User: The target is a bacterial DUF3630 family protein.

Target sequence: MISLDFLHGKITYDEFSSLQNLSAEHQLQNLKEDMLQVEYPSGFLLDVGWYPSFDIEGCFQVKIIKDFDWDSPTLSLTSKSIESICSLLDLAQNKINEELKKQNNR

Starting minibinder: LSFQALKEVYEDAKEMYEDIKNKDIKTESMKEHAIYQLKNFIAIDEMVIEALENSKERNSPETQQLIKELEELKKQMKELLEEVENL

Here is the predicted structure of the unmutated complex.
């Protein structure tokens, strides 16, 4: 089980936290696009998926989506490991929080 | 985010940089993908540097060394980005 307690947004979809510390081959049918979605204020969405879906040669991708603009993600990052993706999620959340502070003039 | 977690992000970025540097880019699609990845990892590199500089351990030797490595990798990625853009 992967801990998502560091995420402060609203988790609206989660097939990511149930992944096991196993090789991709042993859980490949669970590795697909849109495995985790977390909503933040001001139209920010944090998304994690595996691309291409069900492909052993794929990788995780973290995206920041603003106002449902999936064609032009604010940020799109890839990683080969679950541990790195969790670190990228934390960094992406920090970037969203910085943008939210700017809107509050703080 | 722990220092070790940030170091692992750096190692992944360095691996991506080396993969692109060693790739024989022959198509416009390969070129566009490389540019996209380099730009994204430059952004990651900058976010990691900022996180390290704002940490309470920013003055530790290990943190300063990792910041130095990230600055060098960022420079390398920017140079490679220019090379790829001119293909």
């Amino acid at each position: 089980m992967i801990s998502l307690d560091f995420l402060h947004g609203k988790i609206t979809y989660d097939e990511f936290s149930s992944l096991q510390n196993l090789s991709a081959e042993h859980q490949l049918q669970n590795l697909k696009e849109d495995m985790l979605q977390v909503e933040y204020p001001s139209g920010f969405l944090l998304d994690v998926g595996w691309y291409p879906s069900f492909d052993i040669e794929g990788c995780f991708q973290v995206k920041i989506i603003k106002d449902f603009d999936w064609d032009s993600p604010t940020l799109s990052l890839t990683s080969k490991s679950i541990e790195s993706i969790c670190s990228l999620l934390d960094l992406a959340q920090n970037k969203i929080n910085e943008e939210l502070k700017k809107q509050n003039n703080r | 985010l722990s220092f070790q977690a940030l170091k692992e992000v750096y190692e992944d970025a360095k691996e991506m940089y080396e993969d692109i540097k060693n790739k024989d880019i022959k198509t416009e699609s390969m070129k566009e993908h490389a540019i996209y990845q380099l730009k994204n990892f430059i952004a990651i590199d900058e976010m990691v540097i900022e996180a390290l500089e704002n940490s309470k351990e920013r003055n530790s030797p290990e943190t300063q060394q990792l910041i130095k490595e990230l600055e060098e990798l960022k420079k390398q990625m920017k140079e490679l980005l220019e090379e790829v853009e001119n293909l």

All structures and binding outcomes here are computed, with no experiment behind them.

The first swap is H33→F in the binder's second helix, where H33 has no steady target contact. How does it alter recognition?

Expert: Predicted recognition improves, and this variant becomes the reference. F33 has no steady contact either, but binder M16, Y36 and N40 now rest against target S79, Q61 and T78, respectively. The benefit may be indirect.

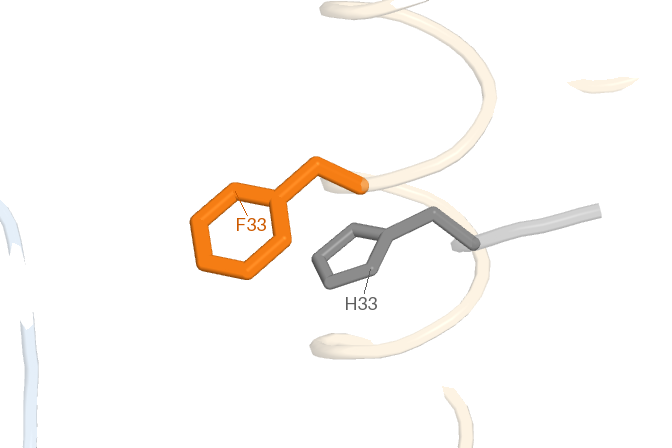
H33→F, old side chain gray and new orange, with no target residue (blue in other close-ups) near enough to draw. Here and below, any dashes link polar atoms that lie close in one sampled model; only those that persist from model to model count as bonds in the text.

User: Binder N54, in helix 2, also lacks a steady partner. Does N54→K make the binder stick better?

Expert: No, predicted binding stays roughly where it was, and the reference stands. K54 forms a salt bridge with target E98, perhaps too exposed to water to add much.

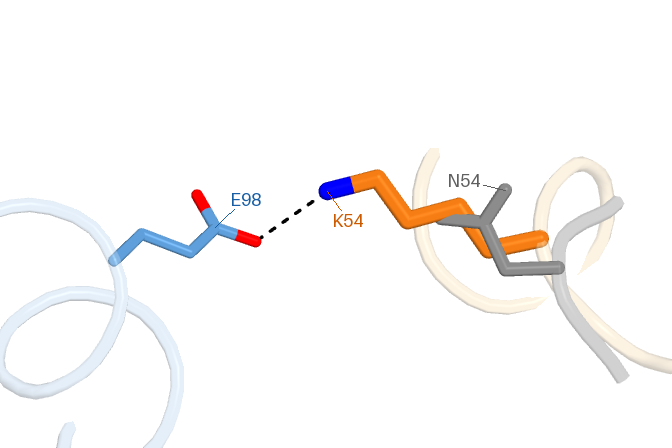
N54→K beside target E98.

User: Binder L1, in the terminal loop, lies against target S87, D90 and L91. True or false: L1→K weakens binding.

Expert: True, predicted binding is far worse, with no reliable placement of the binder. Charged lysine probably replaces leucine poorly against nonpolar target L91.

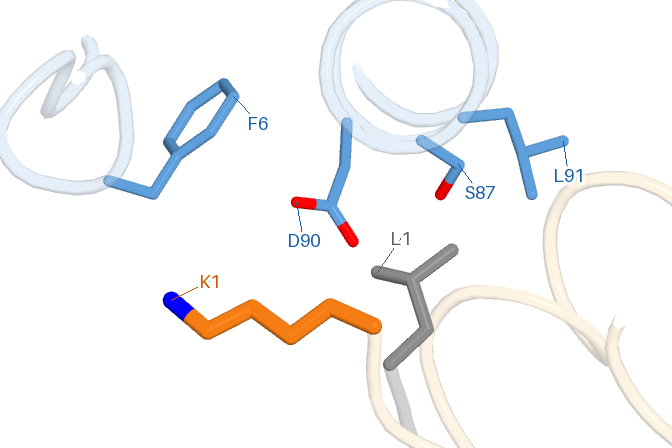
L1→K with target F6, S87, D90 and L91.

User: In helix 2, binder F41 grazes target T78, while binder E50 pairs with target K95 near the like-charged E98. How do F41→W and E50→D alter recognition?

Expert: Predicted recognition worsens, and the binding arrangement is uncertain. Tryptophan may be too bulky, or aspartate too short for the salt bridge; their effects cannot be separated.

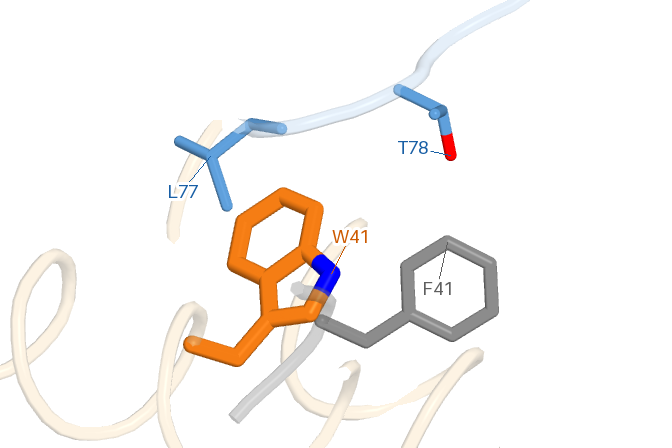
F41→W with target L77 and T78.

User: Binder E8, in helix 1, sits near another negative charge, target E83. Does E8→N help binding?

Expert: No, modelled binding is about the same, so the reference keeps E8. N8 only brushes target E83 and S84, and removing the repulsion apparently gains little here.

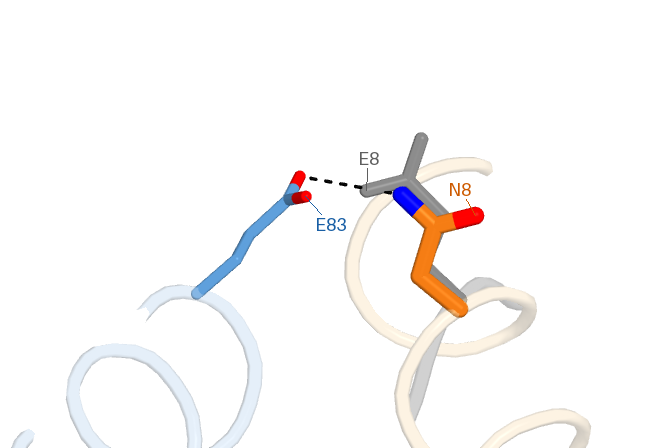
E8→N beside target E83.

User: True or false: L1→Y, replacing the leucine against target S87, D90 and L91, binds less well than the reference.

Expert: True, it is predicted to bind far less well, and no dependable complex emerges. Tyrosine's broad, rigid ring may not fit where branched leucine does.

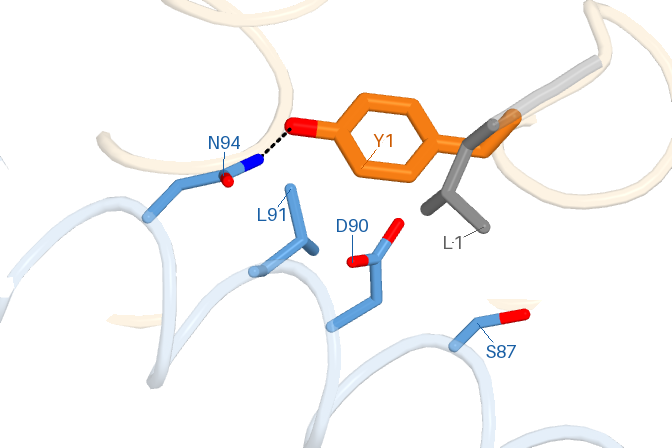
L1→Y with target S87, D90, L91 and N94.

User: L1→Q replaces that leucine again, alongside A5→Y and V9→L in helix 1. Binder A5 skims target S87, and binder V9 rests on target S84. What happens to recognition?

Expert: Predicted recognition worsens sharply, leaving the binder's position unresolved. Glutamine may sacrifice nonpolar packing, and the larger helix residues may crowd the target, but no single swap can be blamed.

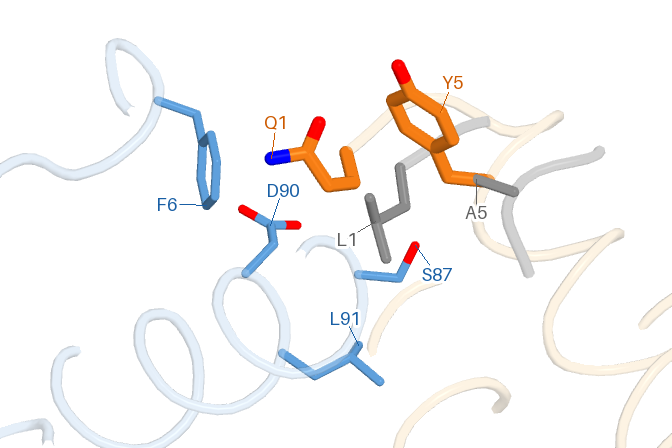
L1→Q and A5→Y with target F6, S87, D90 and L91.

User: Binder N40, in helix 2, lies against target strand residues L77 and T78. Does N40→L tighten binding?

Expert: No, computed binding is much worse, with no trustworthy docking. This spot may need a compact polar group able to hydrogen-bond to the strand, which leucine lacks.

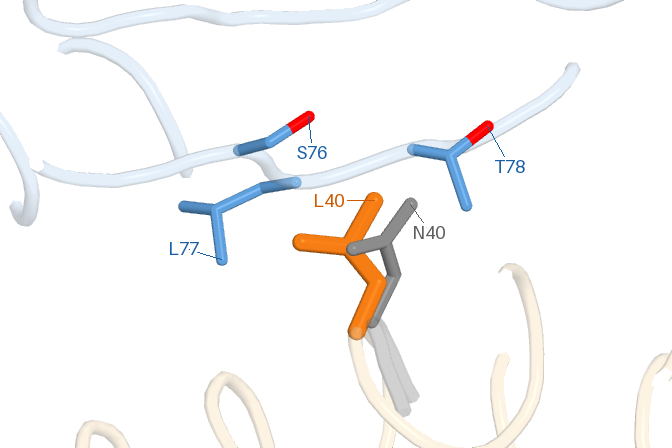
N40→L overlaid on the earlier pose, with target S76, L77 and T78.

User: In helix 2, binder I44 contacts target L77 and L88, and binder M47 contacts target L75, L77, L91 and K95. True or false: I44→D with M47→V weakens binding.

Expert: True, predicted binding falls steeply, and the binder has no clear placement. Burying aspartate's charge among leucines is a plausible cause, though this variant does not isolate it.

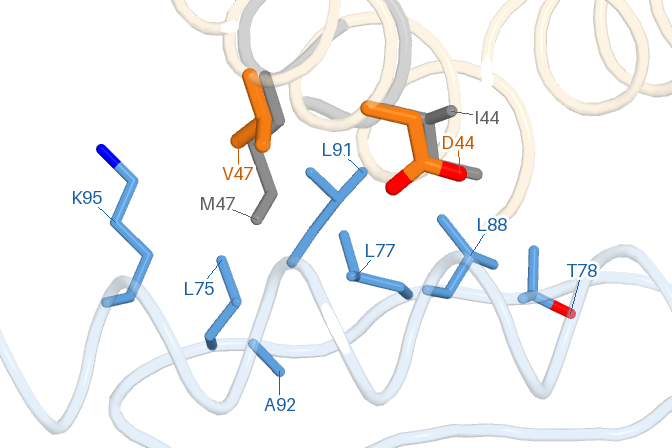
I44→D and M47→V overlaid on the earlier pose, with target residues including L75, L77, L88 and L91.

User: How do L1→R, E8→T and I44→L alter recognition? The old residues sit by target S87/D90/L91, E83 and L77/L88, respectively.

Expert: Predicted recognition worsens. Binder R1 has no steady contact, T8 grazes target E83 and S84, and L44 keeps isoleucine's partners. Binder N40, M47 and E50 lose their contacts with target T78, L77 and K95, respectively. Losing L1 probably contributes, given the single swaps there.

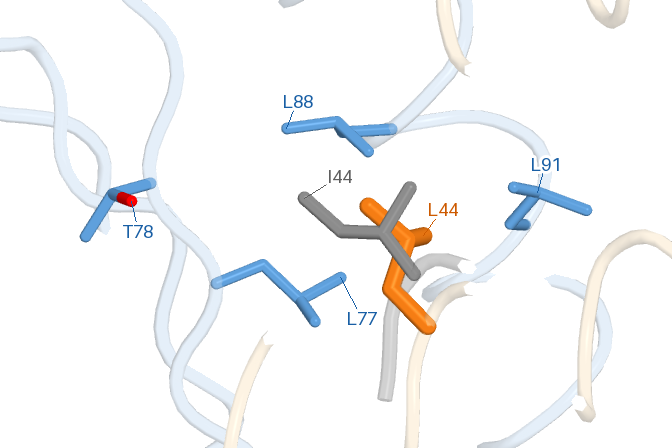
I44→L with target L77, T78, L88 and L91.

User: Binder D24, in a loop, makes no lasting target contact. Does D24→E make the binder stick better?

Expert: No, expected binding hardly moves, and the reference still carries only H33→F. E24 keeps the charge and likewise finds no partner, which probably explains it.

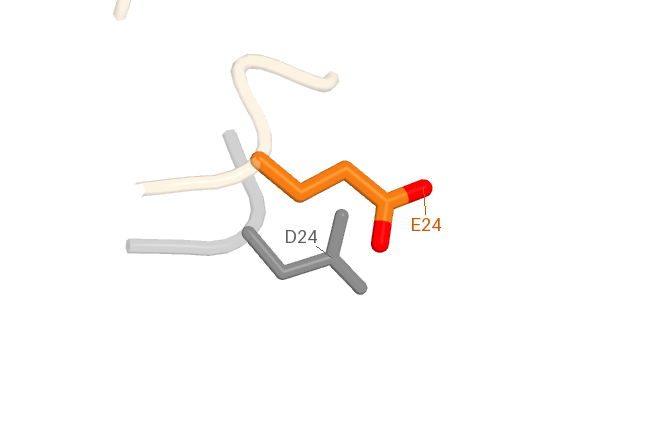
D24→E, with no target residue near enough to draw.

User: Binder Y36, in helix 2, hydrogen-bonds to target Q61 and S76 and leans on Q61. True or false: Y36→M weakens binding.

Expert: False; it is predicted to bind better and becomes the reference. M36 still leans on target Q61, and binder N40 gains a hydrogen bond to target T78. Flexible methionine may let the helix settle enough to outweigh tyrosine's lost bonds.

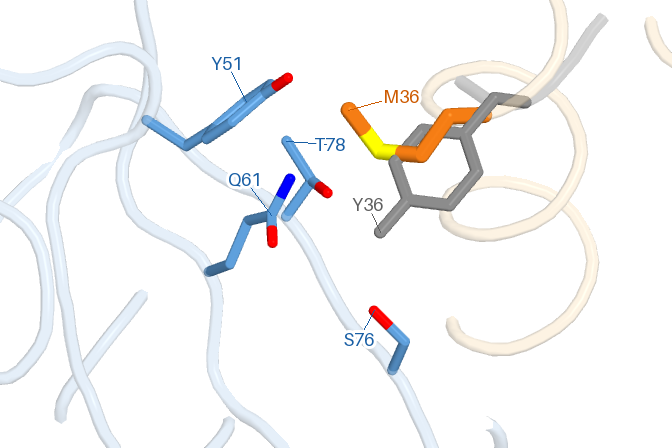
Y36→M with target Y51, Q61, S76 and T78.

User: In this reference, binder F33 nestles against target Y51, P52, G58 and C59, while binder M47 meets target L75, L77, L91 and K95. How do F33→M and M47→A alter recognition?

Expert: Predicted recognition is far worse, without a reliable bound arrangement. Removing the ring and shortening methionine probably costs packing at two patches, in unknown proportions.

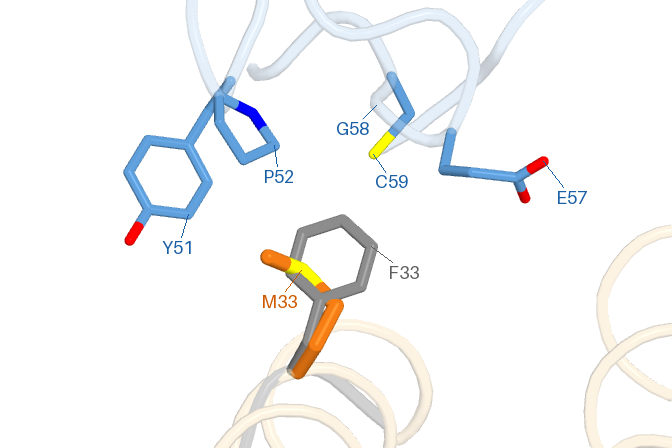
F33→M overlaid on the earlier pose, with target Y51, P52, E57, G58 and C59.

User: Binder E8 still sits near target E83. Does E8→N help the current reference stick?

Expert: Yes, predicted binding improves, and N8 is carried forward. It lightly touches target E83 and S84, while binder D12 gains a hydrogen bond to target S81. This swap made little difference before Y36→M, so the value of relieving repulsion seems to depend on the surrounding interface.

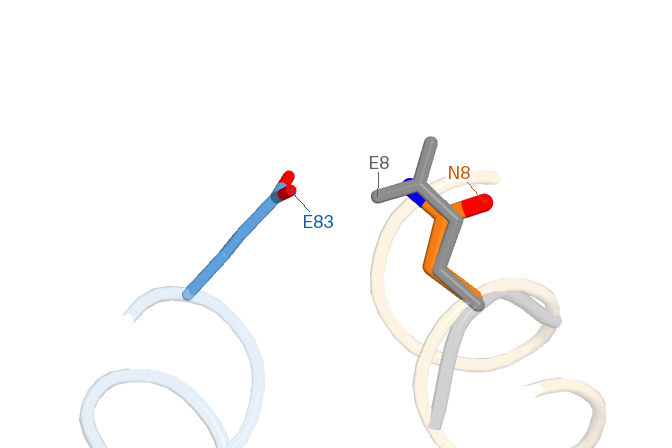
E8→N next to target E83.

User: Binder F41 now rests on target T78, and binder N54 has no steady partner. True or false: F41→L with N54→K binds less well.

Expert: False; modelled binding is better, and both swaps enter the reference. L41 only grazes target T78, K54 forms a salt bridge with target E98, and binder M16 trades target K80 for T78. N54→K alone changed little in an earlier background, so the credit remains unclear.

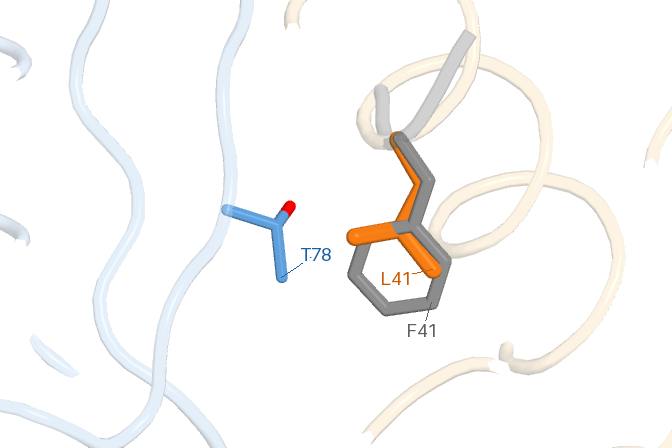
F41→L beside target T78.

User: Binder N40 lies along target S76 to T78, hydrogen-bonding to both ends. Binder I44 touches target L77, T78 and L88, and binder M47 touches target L75, L77 and L91. How do N40→D, I44→A and M47→V alter recognition?

Expert: Predicted recognition improves, making this the reference. D40 stays along the strand and hydrogen-bonds to target Q61 and S76. A44 meets target L77 and L88, while V47 keeps only L77.

Binder N8 gains a hydrogen bond to target E83, and binder V9 gains packing against target S84 and L88. Binder L6 and M16 lose target L91 and T78, respectively. Smaller side chains may let the helices reseat, but no swap can be credited alone.

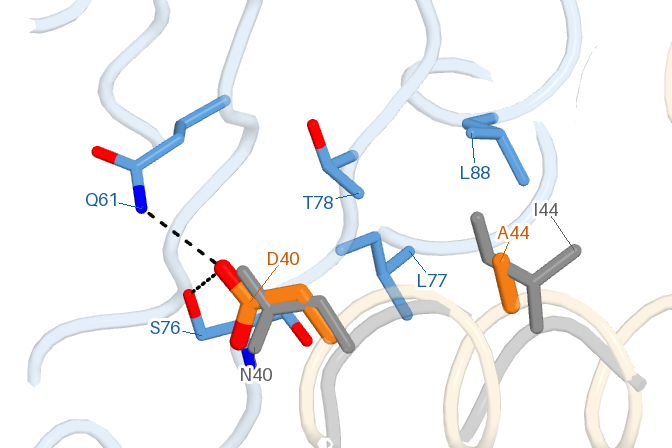
N40→D and I44→A with target Q61, S76, L77, T78 and L88.

User: Binder Q37, in helix 2, rests against target C59. Does Q37→F strengthen binding?

Expert: No, predicted binding is far worse. The binder docks differently, with F37 against target I64, L75, L77, L88, L91 and A92. The ring may favor this nonpolar patch at the expense of the earlier interface.

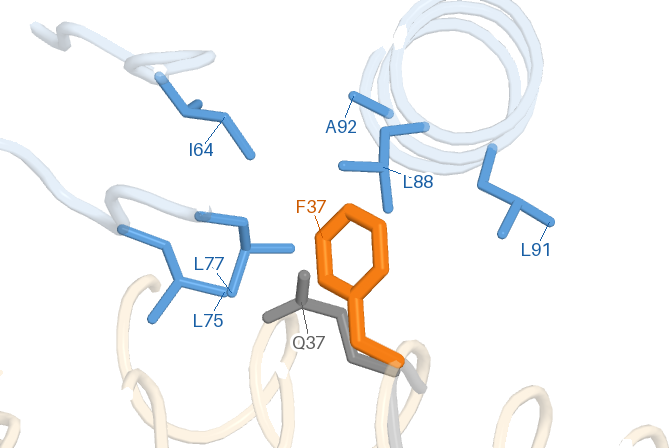
Q37→F with the old binder overlaid on the new pose, showing target I64, L75, L77, L88, L91 and A92.

User: Which design is best overall, and what does this target want?

Expert: The best carries E8→N, H33→F, Y36→M, N40→D, F41→L, I44→A, M47→V and N54→K. It has a confidently modelled interface and is predicted to bind far better than the start.

Its sequence: LSFQALKNVYEDAKEMYEDIKNKDIKTESMKEFAIMQLKDLIAADEVVIEALEKSKERNSPETQQLIKELEELKKQMKELLEEVENL

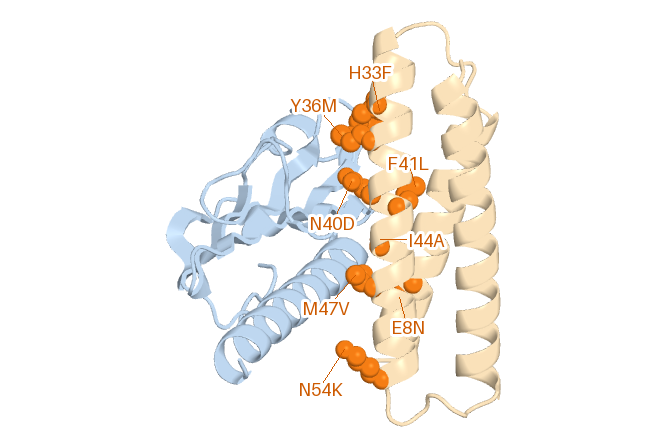
The final complex, target pale blue and binder pale orange, with side chains changed from the start as orange spheres.

The predictions favor leucine at binder position 1 against target L91, an aromatic ring at 33 by target Y51 and P52, and flexible methionine at 36 by target Q61. They favor a compact hydrogen-bonding residue at 40 along target S76 to T78, and nonpolar residues at 44 and 47 over target L77, where alanine and valine work in combination with binder D40.

Around this core, the favored design has neutral N8 bonding to target E83, and binder D12 bonding to target S81 and S84. Binder E15, K23, E50 and K54 form salt bridges with target K80, E57, K95 and E98, respectively.

The predictions argue against lysine or tyrosine at binder position 1, leucine at 40 and phenylalanine at 37. On weaker evidence from combined swaps, they also discourage a charge at 44, tryptophan at 41 with aspartate at 50, and methionine at 33 with alanine at 47.